The binder covers a stretch of β-sheet and an adjoining helix on the GRAM domain of human TBC1 domain family member 9, a surface that combines aromatic and aliphatic side chains with exposed backbone. The binder is a 121-residue nanobody (VHH). All structures and binding effects described here, however plausible, are computed rather than measured.

Target sequence: VKFHRLFGMPEEEKLVNYYSCSYWKGKVPRQGWMYLSINHLCFYSFLMGREAKLVIRWVDITQLEKNA

Starting nanobody: DVQLVESGGGLVQPGGSLRLSCAASGFTFHKYLIGWFRQAPGKEREFIGAILWNLDIKYYEVSEKGRFTISRDNSKNTLYLQMNSLRPEDTAVYYCAAIIRDPNGKIKFYWGQGTLVTVSS

Numbering is sequential along each chain and follows no antibody scheme. Initially, binder Lys58 and Tyr60 form backbone hydrogen bonds with target Trp24 and Ser22, while binder Phe37 and Phe47 rest on target Tyr19. Binder Leu33 in CDR1, together with Ile99, Arg101 and Ile107 in CDR3, surrounds target Trp58. Each variant is built from and compared with the current lead, beginning with this design.

The predicted effect of His30Ser, Ile57Gly and Arg101Leu on binding is strongly negative. In the current lead, His30 grazes target Glu65, Ile57 in CDR2 lies against target Tyr23 and Lys25, and Arg101 hydrogen-bonds to target Asn39 while contacting Trp58 and Val59. The variant cannot be placed reliably and is dropped. Glycine removes a packing side chain and leucine removes a hydrogen-bond donor, so either could contribute.

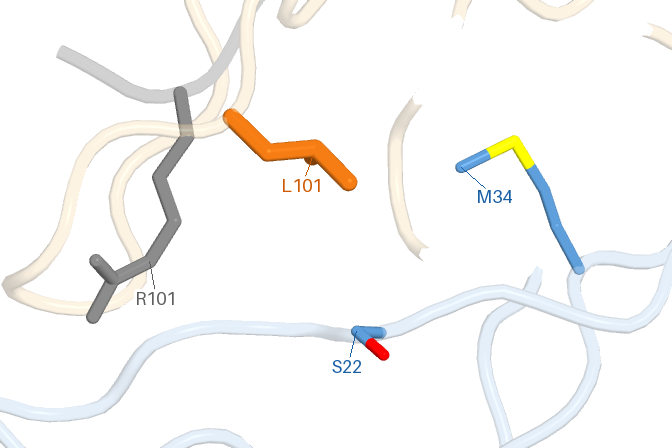
Arg101Leu near target Ser22 and Met34, with the old binder superimposed on the new pose, the old side chain gray, the new one orange and target residues blue. Each close-up shows one of several predicted models, with close polar atoms joined by dashes; only those that persist from model to model count as bonds in the text.

For Ile107Phe with Phe109Tyr, both in CDR3, predicted affinity is flat. Phe107 keeps the contacts with target Ile38 and Trp58 but exchanges Val16 for Thr62. Where Phe109 rests on target Asn17, Tyr109 hydrogen-bonds to Asn17 and Tyr19 and touches Leu36. Losses elsewhere, including binder Arg101 against target Trp58, may offset these gains. Neither substitution is kept.

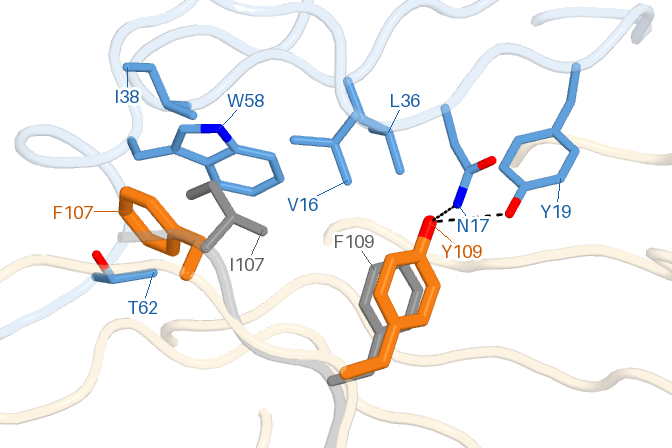
Ile107Phe and Phe109Tyr among target Val16, Asn17, Tyr19, Leu36, Ile38, Trp58 and Thr62.

Taken together, Ile34Leu, Asp56Gly and Arg101Lys are a large predicted setback. Beforehand, Ile34 has no persistent target contact, Asp56 only brushes target Trp24 and Lys25, and Arg101 engages target Asn39, Trp58 and Val59. No trustworthy pose emerges for the variant, so contacts cannot identify the cause, and it is discarded.

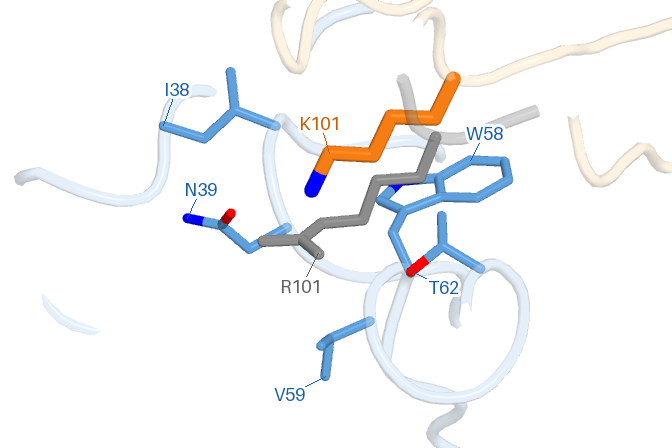
Arg101Lys with target Ile38, Asn39, Trp58, Val59 and Thr62.

The expected effect of Tyr32Ser and Lys58Arg on binding is neutral. Serine gives up the tyrosine's packing against target Thr62 and Gln63 and its hydrogen bond to the Gln63 backbone, while binder His30 and Lys31 gain possibly compensating contacts with target Glu65. Arg58 preserves the bond to target Trp24, which involves only backbone atoms. The current lead is unchanged.

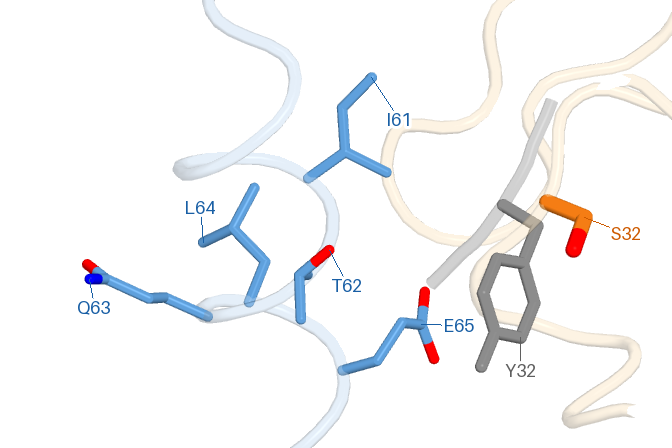
Tyr32Ser beside target Ile61, Thr62, Gln63, Leu64 and Glu65.

With Leu33Phe and Ile57Gly, computed affinity is sharply down. The original leucine fits against target Leu41 and Trp58, and the isoleucine against target Tyr23 and Lys25. The variant has no dependable pose and is rejected. Ile57Gly now appears in two large losses, suggesting that its packing or backbone restraint matters, although crowding by Phe33 is also possible.

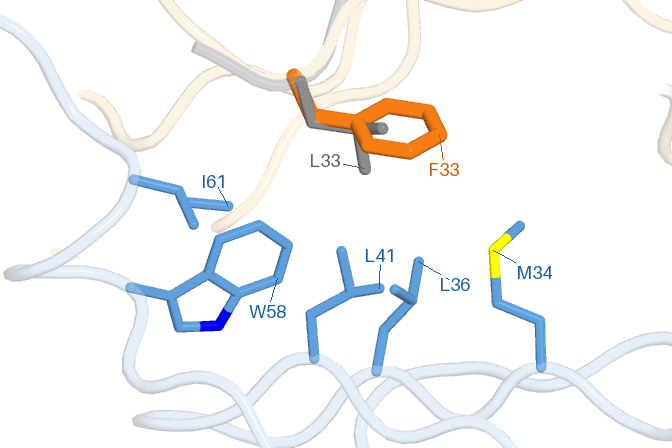
Leu33Phe with target Met34, Leu36, Leu41, Trp58 and Ile61.

In sum, Thr28Asp and Lys31Arg in CDR1 are a neutral change in predicted binding. Thr28 scarcely reaches target Glu65, and aspartate puts a like charge near it. Arg31 retains the lysine's backbone bond with target Thr62 and adds a hydrogen bond to Gln63. Repulsion and the new bond may cancel, or both may matter little. Neither substitution is retained.

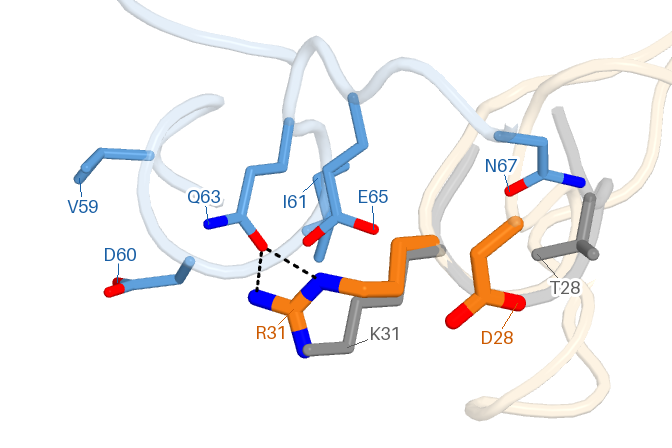
Thr28Asp and Lys31Arg near target Val59, Asp60, Ile61, Gln63, Glu65 and Asn67.

The modelled effect of Trp53Ile on binding is positive. Neither residue at this CDR2 position contacts the target consistently, but nearby binder Leu55 gains a backbone hydrogen bond to target Lys25. The benefit is therefore probably indirect, perhaps because the smaller side chain lets the loop settle differently. This variant becomes the current lead.

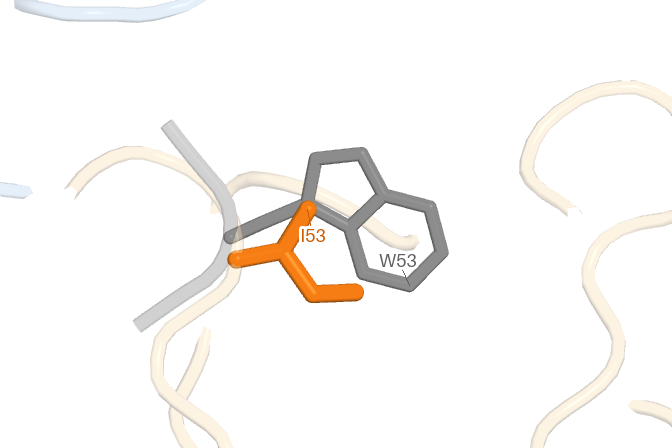
Trp53Ile, with no target residue near enough to be drawn.

For Arg101Lys alone, predicted affinity is level. Lysine preserves the positive charge, the hydrogen bond to target Asn39 and the packing against Trp58, and adds a bond to the target Ile38 backbone. Binder Ile107 and Phe109 meanwhile lose contact with target Val16 and Asn17, respectively. The substitution is not adopted, but by itself it seems unlikely to explain the earlier setback.

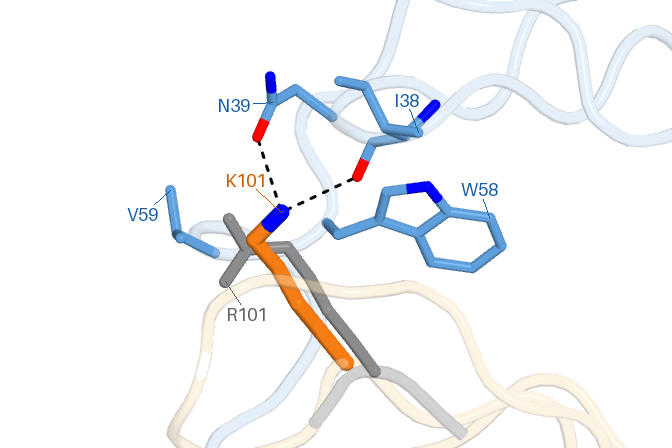
Arg101Lys beside target Ile38, Asn39, Trp58 and Val59.

Overall, Tyr32Ala with Ile107Leu is a predicted improvement. In the current lead, Tyr32 only skims target Thr62, and alanine likewise skims Ile61 and Thr62. Ile107 contacts target Val16, Leu36 and Trp58, whereas leucine keeps only Trp58. These contacts do not explain the gain, and neither substitution can be credited separately. Both are carried forward.

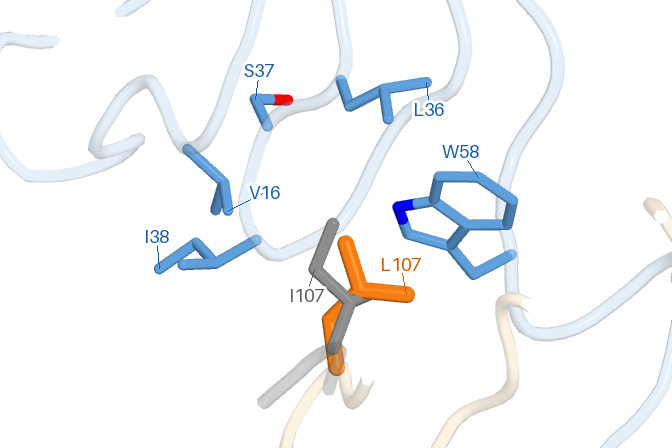
Ile107Leu with target Val16, Leu36, Ser37, Ile38 and Trp58.

The computed effect of Lys31Arg on binding is neutral. Lysine lightly touches target Ile61 and Thr62, while arginine lies against Ile61 and hydrogen-bonds to the target Asp60 backbone. CDR1 gains other contacts, but the links from binder Leu55 to target Lys25 and from binder Phe109 to target Asn17 disappear. The interface seems merely to be redistributed, and Lys31 stays.

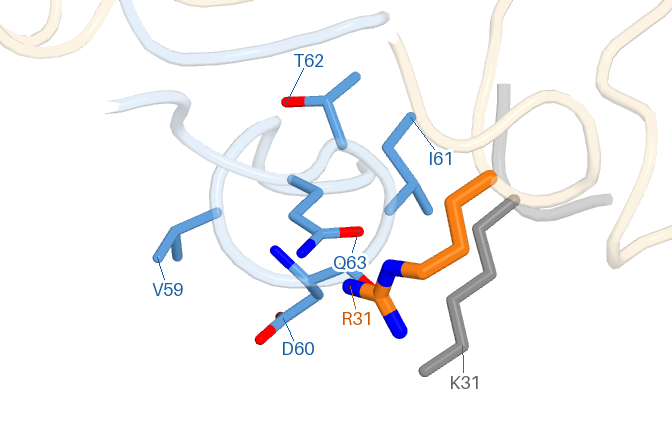
Lys31Arg alongside target Val59, Asp60, Ile61, Thr62 and Gln63.

With Asp56Gly, Ile100Arg and Arg101Lys, predicted affinity is up. Position 56 remains at the fringe of target Trp24 and Lys25. Ile100 lies against target Thr62, Gln63 and Leu64, whereas Arg100 only grazes Thr62. Arg101, which in this background contacts target Trp58 and Gln63 and pairs with the Leu64 backbone, gives way to a lysine that hydrogen-bonds to target Asn39 and the Ile38 backbone while still meeting Trp58. Binder Leu52 also gains contact with target Leu41.

Lysine suits this site chemically, offering methylene groups to the indole ring and an amine to the polar loop. Because it is neutral alone in an earlier background, however, the gain may depend on the combination. All three substitutions enter the current lead. Tolerance of Gly56 with Lys101 also casts suspicion on Ile34Leu in the earlier setback, although the backgrounds differ.

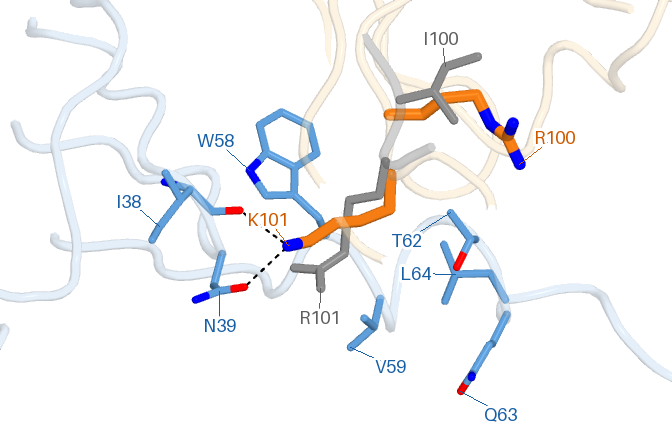
Ile100Arg and Arg101Lys among target Ile38, Asn39, Trp58, Val59, Thr62, Gln63 and Leu64.

Phe29Ile amounts to a neutral change in expected binding. Neither side chain at this CDR1 position engages the target steadily, which is consistent with the result. Binder Lys101 picks up a contact with target Val59 to no evident benefit, and Phe29 is retained.

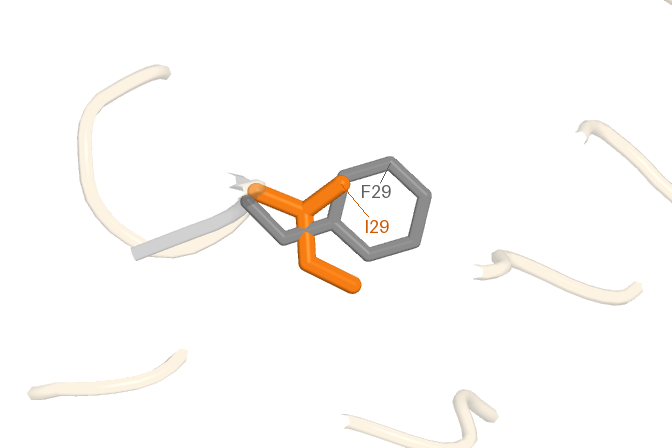
Phe29Ile, with no target residue within drawing range.

The predicted effect of Asn54Ser on binding is neutral. The shorter CDR2 side chain loses the asparagine's contact with target Leu64, but binder Lys31 now lies against that residue and hydrogen-bonds to its backbone. One loop may be compensating for the other. The substitution is set aside.

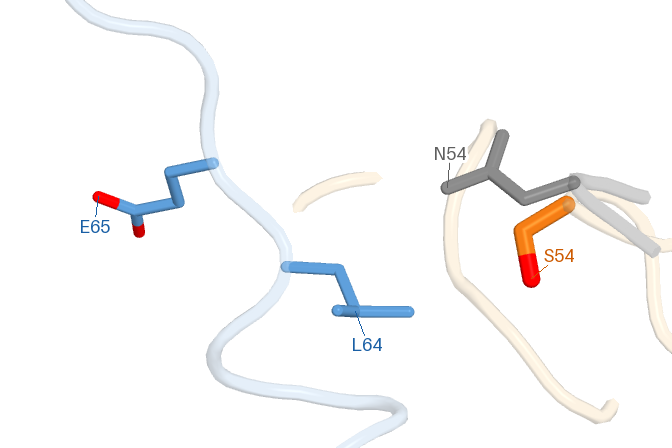
Asn54Ser near target Leu64 and Glu65.

For His30Tyr with Leu33Tyr, modelled affinity is far down. Tyr30 loses the histidine's marginal contacts with target Ile61 and Glu65. Tyr33 keeps target Leu41 and Trp58 and adds Met34, but binder Leu52 separates from target Leu41, and binder Ile99 from target Leu36 and Trp58. The larger ring plausibly displaces its neighbours from the hydrophobic patch. This would also fit the Leu33Phe variant, though neither aromatic is tested alone. The current lead stands.

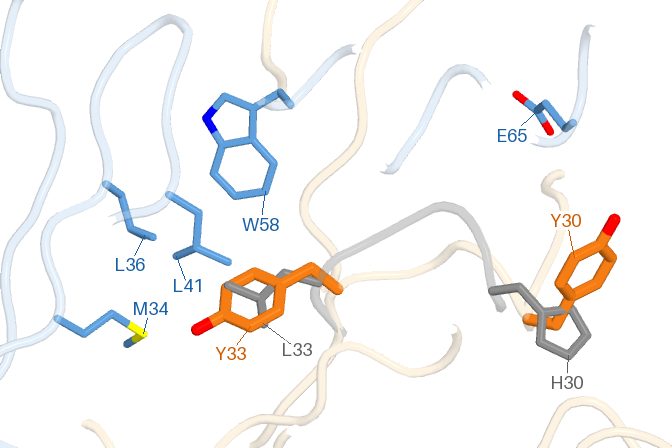
His30Tyr and Leu33Tyr with target Met34, Leu36, Leu41, Trp58 and Glu65.

On balance, the reversion Gly56Asp is a neutral change in predicted binding. Both residues make only glancing contact with target Trp24 and Lys25, and additions elsewhere, such as binder Leu107 against target Leu36, bring no clear advantage. Gly56 stays, but the gain that accompanies its introduction probably arises from positions 100 and 101.

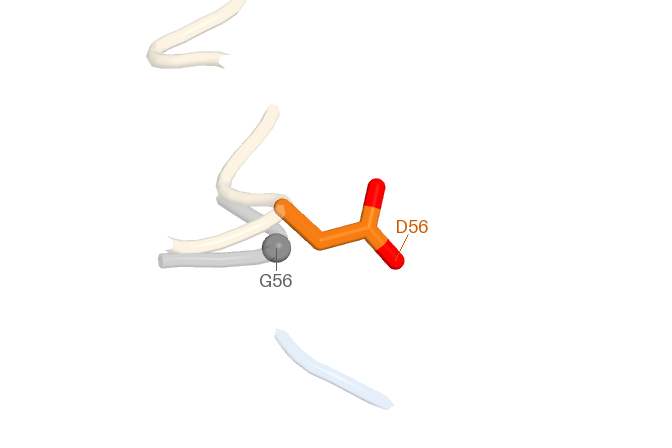
Gly56Asp, with no target residue close enough to appear.

The best design carries Tyr32Ala, Trp53Ile, Asp56Gly, Ile100Arg, Arg101Lys and Ile107Leu. It is predicted to bind far better than the starting nanobody, with moderate confidence in the modelled interface.

Final sequence: DVQLVESGGGLVQPGGSLRLSCAASGFTFHKALIGWFRQAPGKEREFIGAILINLGIKYYEVSEKGRFTISRDNSKNTLYLQMNSLRPEDTAVYYCAAIRKDPNGKLKFYWGQGTLVTVSS

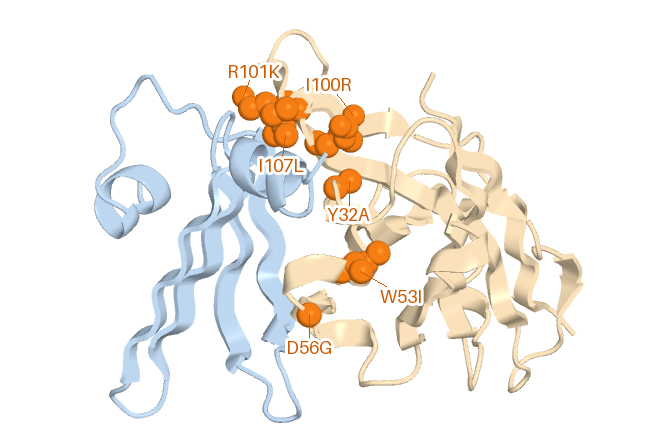
The whole final complex, with the target pale blue, the binder pale orange and side chains that differ from the start as orange spheres.

The predictions favor a binder that covers target Leu36, Leu41 and Trp58 with aliphatic side chains, here Leu33, Leu52, Ile99 and Leu107. Beside them, a long hydrogen-bond donor at binder position 101, lysine in the best design, spans target Trp58 and the Ile38–Asn39 loop. Aromatic residues cover the sheet: binder Phe37 and Phe47 meet target Tyr19, binder Tyr59 meets target Cys21, Tyr23 and Met34, and binder Phe109 meets target Asn17 and Leu36. The backbone at binder positions 58 and 60 pairs with target Trp24 and Ser22, flanked by binder Ile57 against target Tyr23 and Lys25.

The predictions also favor isoleucine over tryptophan at binder position 53 and accept a small residue at 32, whereas extra hydrogen bonds from position 31 bring no net gain. They argue against an aromatic ring at binder position 33, glycine at 57 and, more tentatively, leucine at 34, although each of these cautions rests on variants with several substitutions.